Interviewer: What is the target, and where does the binder sit?

Designer: The target is the flagellar assembly factor FliW from Eubacteriales. The site consists mostly of loops, with a few strand residues, and is rich in aromatic and aliphatic side chains. A 63-residue minibinder meets it with two helices. Every structure and every verdict on binding here comes from computation, with nothing measured.

Interviewer: The target sequence is: MEIMTRDFGKVNIDESKIFNFPSGLFAFEECRQFALLSPLGDGVYPMWLQSTENVTPCFIVFDPAIIDGAYKITLNSSEKKLLKINDSSNVRCLSIAVVPEDYKKTTVNMKCPIVINSDENLAAQVILPEKYEIRLPIYVDKGAK

The starting binder is: MFTKRQRFILKFILFLAKEEIKDEKKRKKLYRNLKHFLENWEGVEGVDEKFLEKLVEEYEKEF

Predicted complex (target, then binder):
């Protein structure tokens, strides 16, 4: 599939990188299909979650499990049904980043991740019951790496 | 010529890949991936490996 992207112009995307969002995203409930762009290489974060329907919205996303090795999600029955998740499902998460002009001040939303059923290419944004930061800094000035 | 947005995206990507750019094999793989994504930028032609290498060298000084 060939799509127009916010940050990379026209890009050819493999169908396996296209995900259906039955409920869209928060504030973008009518945007029901997104592609994951991997300019740093396959499986390398960050990625760009790009609407296939319009040039915007587009989100820069990180893997919360890499950011927090103890990251755990709890999905309710409604969320599991929406995503067709069962005990054998391959589930991954994406955390949406806010990347300011001073990119060293990037934060990620660990509280409201995108949850993906990788087997079904189904995704939804959820609000976790666990206590996580909505704006977690991932780069700290000179003091942390 | 890159727009302000395009330059920001490049700077951000190189910052993120700062450890990879220290290894020759990983750096070359990064350049190939970046070229693939950048070759269709509107209003920009002739992005080549030499230009990307120069950008990497400039930003390595900042890391």
């Amino acid at each position: 599939m060939e799509i127009m992207t916010r940050d990379f112009g026209k890009v050819n995307i493999d169908e396996s990188k296209i995900f259906n969002f039955p409920s869209g995203l928060f504030a973008f409930e009518e945007c029901r299909q997104f592609a994951l762009l991997s300019p740093l290489g396959d499986g390398v974060y960050p990625m760009w979650l790009q609407s296939t329907e319009n040039v915007t919205p587009c989100f820069i996303v990180f893997d919360p499990a890499i950011i927090d090795g103890a990251y755990k999600i709890t999905l309710n029955s409604s969320e599991k049904k929406l995503l067709k998740i069962n005990d054998s499902s391959n589930v991954r998460c994406l955390s949406i980043a806010v990347v300011p002009e001073d990119y060293k001040k990037t934060t990620v939303n660990m509280k409201c991740p995108i949850v993906i059923n990788s087997d079904e290419n189904l995704a939804a944004q959820v609000i976790l019951p666990e206590k996580y930061e909505i704006r977690l800094p991932i780069y700290v000035d000179k003091g942390a790496k | 010529m890159f727009t302000k947005r395009q330059r920001f995206i490049l700077k951000f990507i190189l910052f993120l890949a700062k450890e990879e750019i220290k290894d020759e094999k990983k750096r070359k793989k990064l350049y190939r991936n970046l070229k693939h994504f950048l070759e269709n930028w509107e209003g920009v032609e002739g992005v080549d490996e030499k230009f990307l290498e120069k950008l990497v060298e400039e930003y390595e000084k900042e890391f």

What happens with W41E, in binder helix 2?

Designer: Predicted affinity decreases. The tryptophan rests against target F8 and hydrogen-bonds to the backbone of target D7, whereas the glutamate mutant cannot be placed reliably. A charged side chain is probably a poor substitute for a ring here. The start remains the running best.

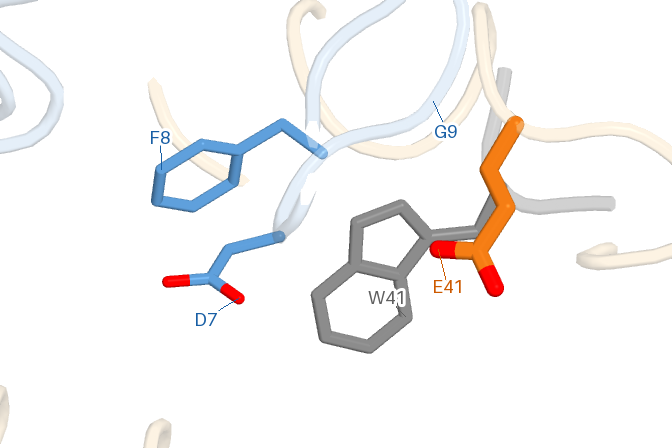
W41E near target D7, F8 and G9, with the old side chain gray, the new one orange and target residues blue. Dashes in these pictures mark polar contacts in a single prediction; the discussion ignores those that don't recur across predictions.

Interviewer: And F37L, in the same helix?

Designer: Predicted affinity increases greatly, making this the running best. Phenylalanine touches target F8, V11, L37, S38 and P39. Leucine meets target F8, P39 and L40, and its backbone hydrogen-bonds to that of P39. The pose shifts: binder F12 gains target F62 and T106, and binder N33 replaces L30 against target L40, though binder I9 and I13 lose some contact. The smaller side chain may let both helices settle better.

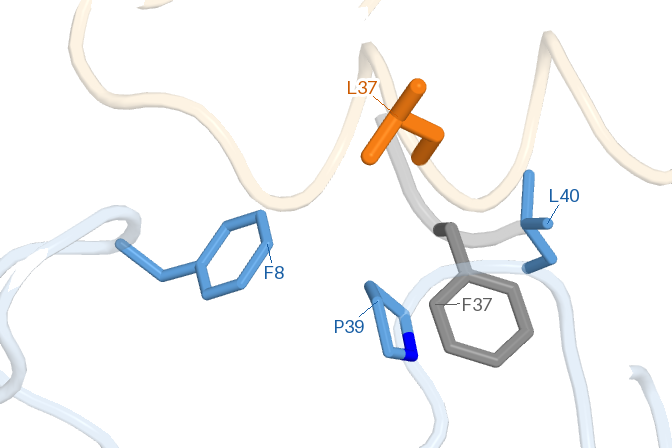
F37L beside target F8, P39 and L40.

Interviewer: What about R5K+L37M?

Designer: There is a large decrease in predicted affinity. In helix 1, lysine keeps arginine's salt bridge to target D7 and its proximity to the like-charged target R6. Methionine retains leucine's partners too. The contacts don't explain the loss, and neither mutation can be singled out.

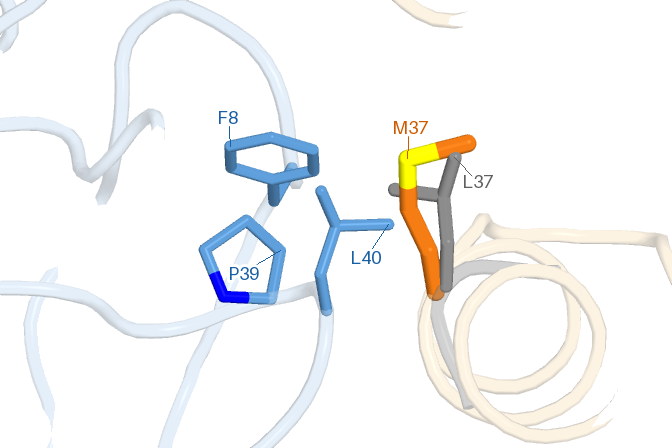
L37M with target F8, P39 and L40.

Interviewer: How does K11E+F12Y fare, in helix 1?

Designer: Predicted affinity decreases sharply. Position 11 still touches target Y103. Tyrosine at 12 keeps target V99 and Y103 and hydrogen-bonds to T106, but loses phenylalanine's packing against target I60 and F62. A hydroxyl may suit this greasy patch poorly, although the charge reversal could also contribute.

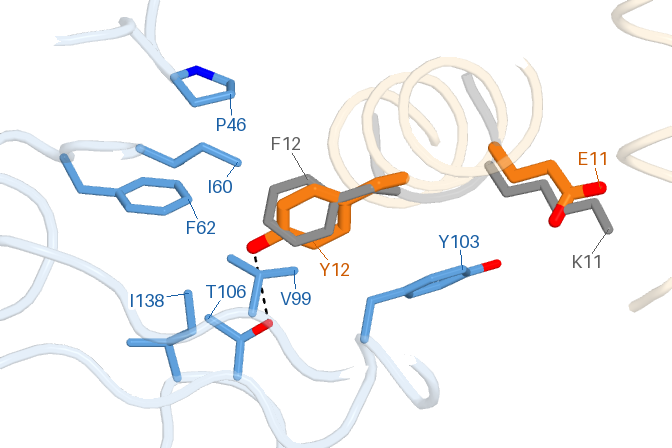
K11E+F12Y among target I60, F62, V99, Y103 and T106.

Interviewer: What does E20R+F63L do?

Designer: It decreases predicted affinity substantially. Binder E20, in helix 1, has no lasting partner, while arginine hydrogen-bonds to the backbone of target I138. The binder's terminal residue only grazes the target either way. Elsewhere contacts are traded, with binder H36 losing target P39 and L40. A new hydrogen bond does not guarantee a net gain.

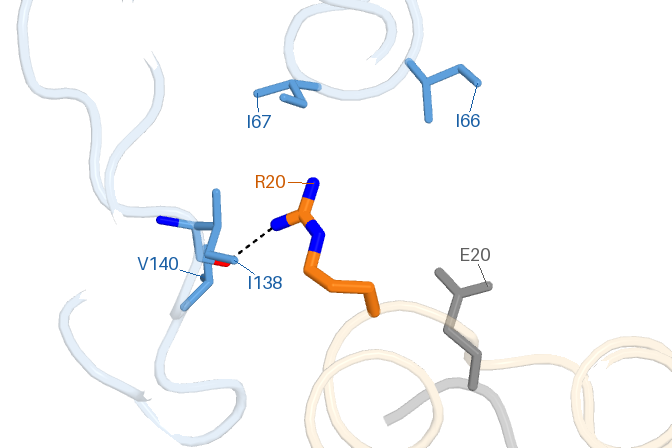
E20R near target I66, I67, I138 and V140.

Interviewer: And I9M, in helix 1?

Designer: Predicted affinity decreases steeply. Both residues lie against target D7 and W48, so the contacts offer no explanation. Perhaps branched isoleucine fits more snugly than flexible methionine.

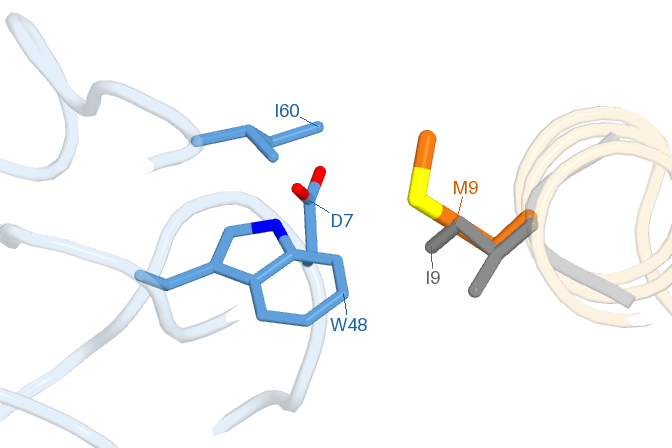
I9M beside target D7, W48 and I60.

Interviewer: What comes of E20K?

Designer: This mutant shows a large decrease in predicted affinity. Neither side chain holds a target contact, yet binder N33 loses target V44, and binder H36 loses its hydrogen bond to target P39. The charge reversal may act indirectly.

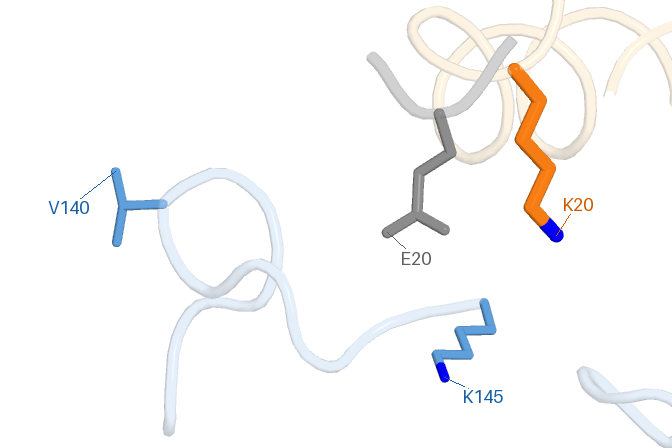
E20K with target V140 and K145.

Interviewer: How about H36N+W41F, in helix 2?

Designer: Predicted affinity increases, and both mutations join F37L in the running best. Histidine hydrogen-bonds to the backbone of target P39 and touches L40 and G41, while asparagine both touches L40 and bonds to its backbone. Phenylalanine keeps a ring against target F8. Binder N40 also gains target F8 and P39, and binder E42 reaches target G9. The credit cannot be divided between the mutations.

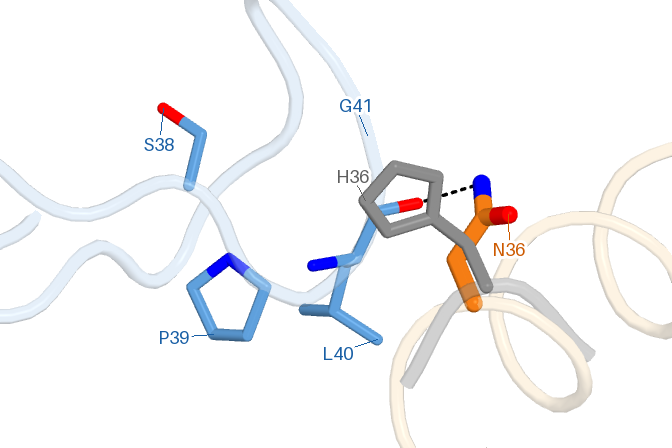
H36N alongside target S38, P39, L40 and G41.

Interviewer: What about K18R, in helix 1?

Designer: Predicted affinity is essentially unchanged, so lysine stays. Both positive side chains merely brush target Y139, which suggests a peripheral position.

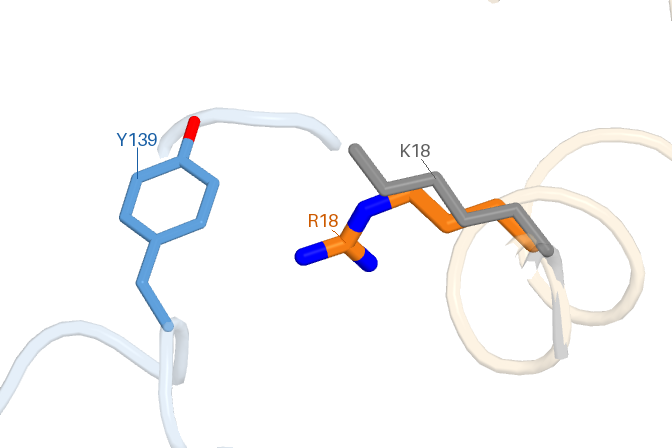
K18R near target Y139.

Interviewer: And L16I, in that helix too?

Designer: Predicted affinity decreases greatly. Leucine reaches target P46 and F62, but isoleucine reaches only P46. The pose moves, and despite some new contacts, binder F8 loses target Y103 and binder F12 loses target T106. Branching nearer the backbone seems to give the wrong shape.

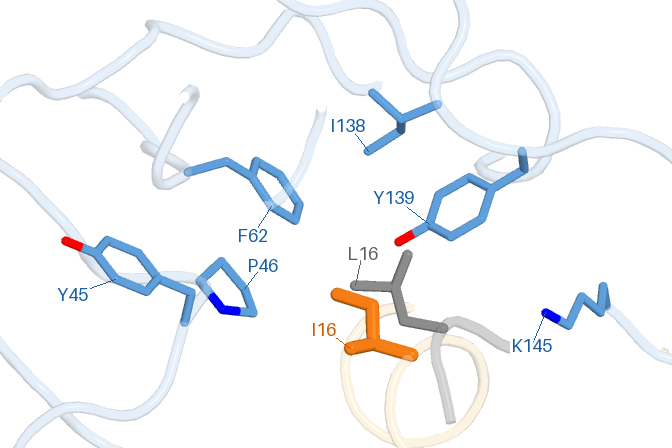
L16I among target Y45, P46, F62, I138 and Y139.

Interviewer: What happens with K11W?

Designer: A steep decrease in predicted affinity follows. Lysine lies against target Y103, whereas the tryptophan mutant has no dependable placement. Bulk or the lost positive charge could be responsible.

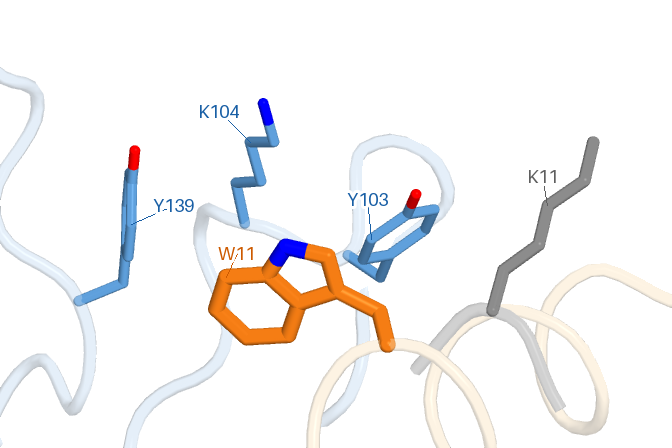
K11W with target Y103, K104 and Y139.

Interviewer: How does F12Y+L16I compare?

Designer: Predicted affinity decreases sharply. Tyrosine gives up target I60, F62 and T106 while picking up Y139, and isoleucine also loses target F62. Since L16I is costly alone, this doesn't isolate tyrosine's effect.

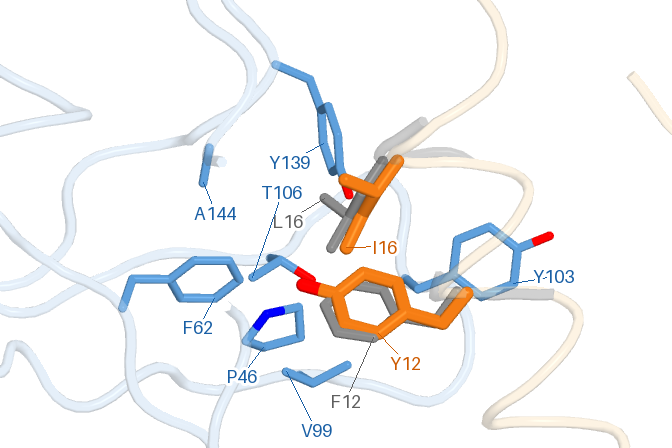
F12Y+L16I near target P46, F62, V99, Y103, T106 and Y139.

Interviewer: And N33V, in helix 2?

Designer: Predicted affinity holds about level, and the running best stands. Valine touches target L40 as asparagine does, although binder L37 loses its packing against target P39. The amide appears dispensable.

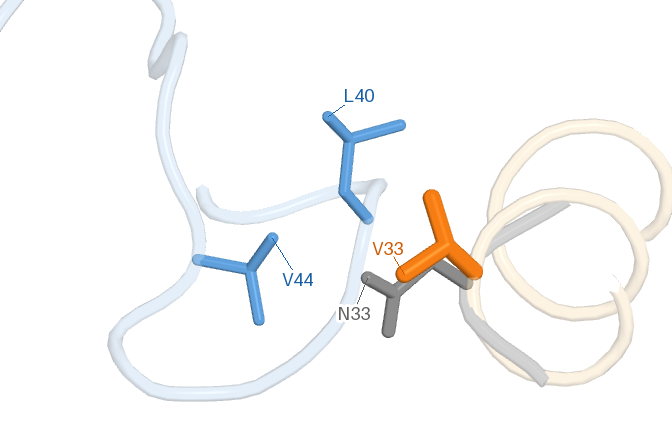
N33V beside target L40 and V44.

Interviewer: What does I13S+E20K do, in helix 1?

Designer: It brings a large decrease in predicted affinity. Isoleucine sits against target L40 and P46, E20 has no regular partner, and the mutant's placement is uncertain. Small, polar serine probably sacrifices hydrophobic packing, but E20K is damaging alone, so serine's share is unknown.

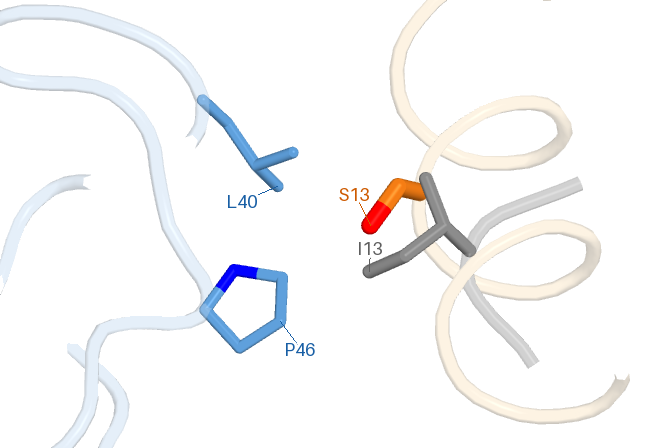
I13S with target L40 and P46.

Interviewer: What about E42F, in helix 2?

Designer: Predicted affinity increases, and the running best takes on this mutation. Glutamate touches target G9, while phenylalanine meets target F8, plausibly a favorable pairing of rings. Binder F41 gains target V11 and P39, and binder N36 moves its hydrogen bond to the backbone of target P39. These changes apparently outweigh binder I13 losing target P46 and binder L37 losing target F8.

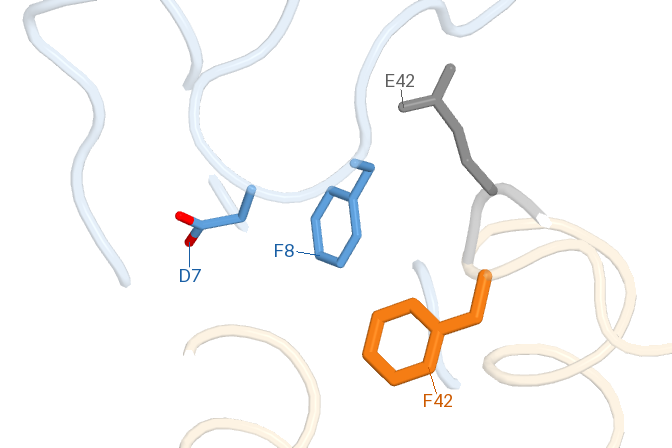
E42F beside target D7 and F8.

Interviewer: And L37V?

Designer: Predicted affinity decreases. Valine preserves the packing against target P39 and L40 and the backbone hydrogen bond, but binder N33 loses target V44. With phenylalanine also ranking below leucine, this position seems sensitive to size and shape.

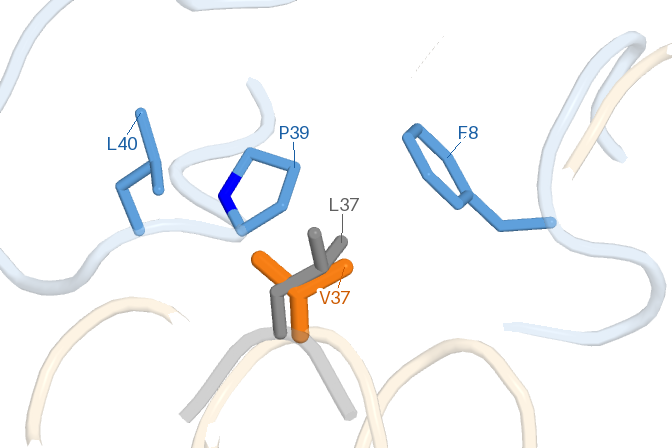
L37V near target F8, P39 and L40.

Interviewer: How does Y31Q fare, in helix 2?

Designer: There is no appreciable change in predicted affinity, and tyrosine stays. Neither residue consistently reaches the target, which probably explains the tolerance.

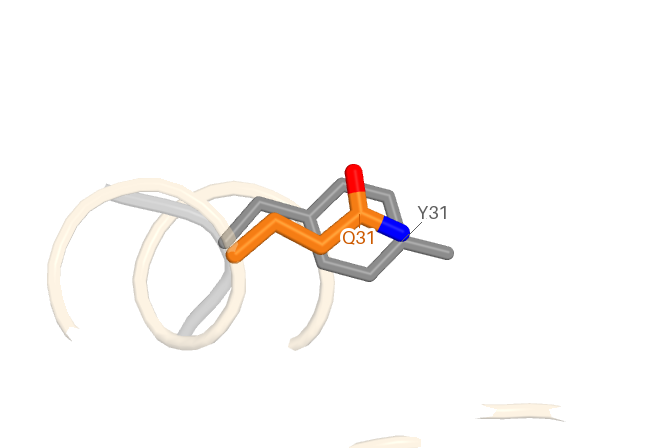
Y31Q, with no target residue near enough to be drawn.

Interviewer: What about F63L alone?

Designer: Predicted affinity stays much the same, so it isn't kept. Phenylalanine has no lasting contact here, and leucine only skims target Y103 and K104. This points toward E20R as the problem in the earlier pair, though the surrounding design has changed.

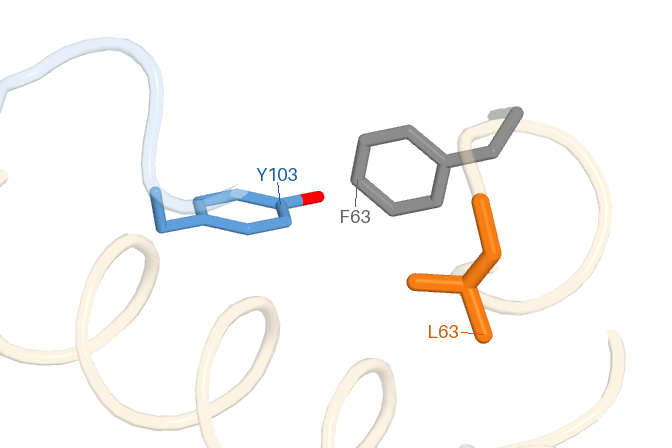
F63L near target Y103.

Interviewer: And F41Y?

Designer: Predicted affinity is about equal, and phenylalanine remains. Tyrosine keeps target F8, V11 and P39 while losing S38. The ring seems to be what matters, with room for a hydroxyl.

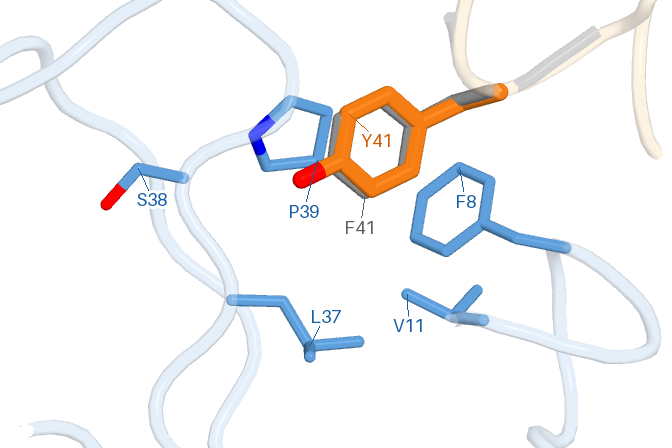
F41Y among target F8, V11, L37, S38 and P39.

Interviewer: Which design is best overall?

Designer: It is the one carrying H36N+F37L+W41F+E42F. Its predicted affinity is far above the start's, and its interface is modelled with confidence.

Its sequence is: MFTKRQRFILKFILFLAKEEIKDEKKRKKLYRNLKNLLENFFGVEGVDEKFLEKLVEEYEKEF

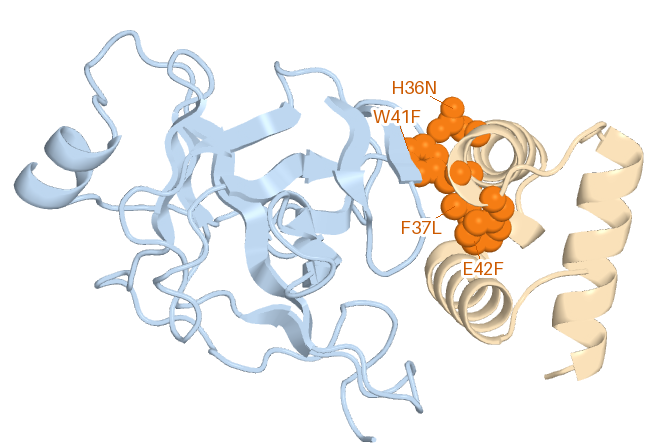
The final complex, with the target pale blue, the binder pale orange and the side chains that differ from the start as orange spheres.

Interviewer: What does this target want from a binder?

Designer: The predictions favor closely fitted hydrophobic faces on both helices. On helix 1, binder F12 sits among target I60, F62, V99, Y103 and T106, with leucine at 16 reaching target P46 and F62. Binder F8, K11 and F15 gather around target Y103. Isoleucines at 9 and 13 meet target W48 and L40 respectively, and binder R5 pairs with target D7.

On helix 2, they favor leucine at 37 against target P39 and L40, and aromatic rings at 41 and 42 against target F8. Binder N36 and the backbone of binder L37 hydrogen-bond to the backbone of target P39.

Binder positions 18, 31, 33 and 63 tolerate the substitutions tried. The predictions argue against glutamate at 41, tryptophan at 11, positive charge at 20 and, less certainly, tyrosine at 12 or serine at 13. They also disfavor I9M, L16I and L37V, which suggests that shape matters at these positions as well as hydrophobicity.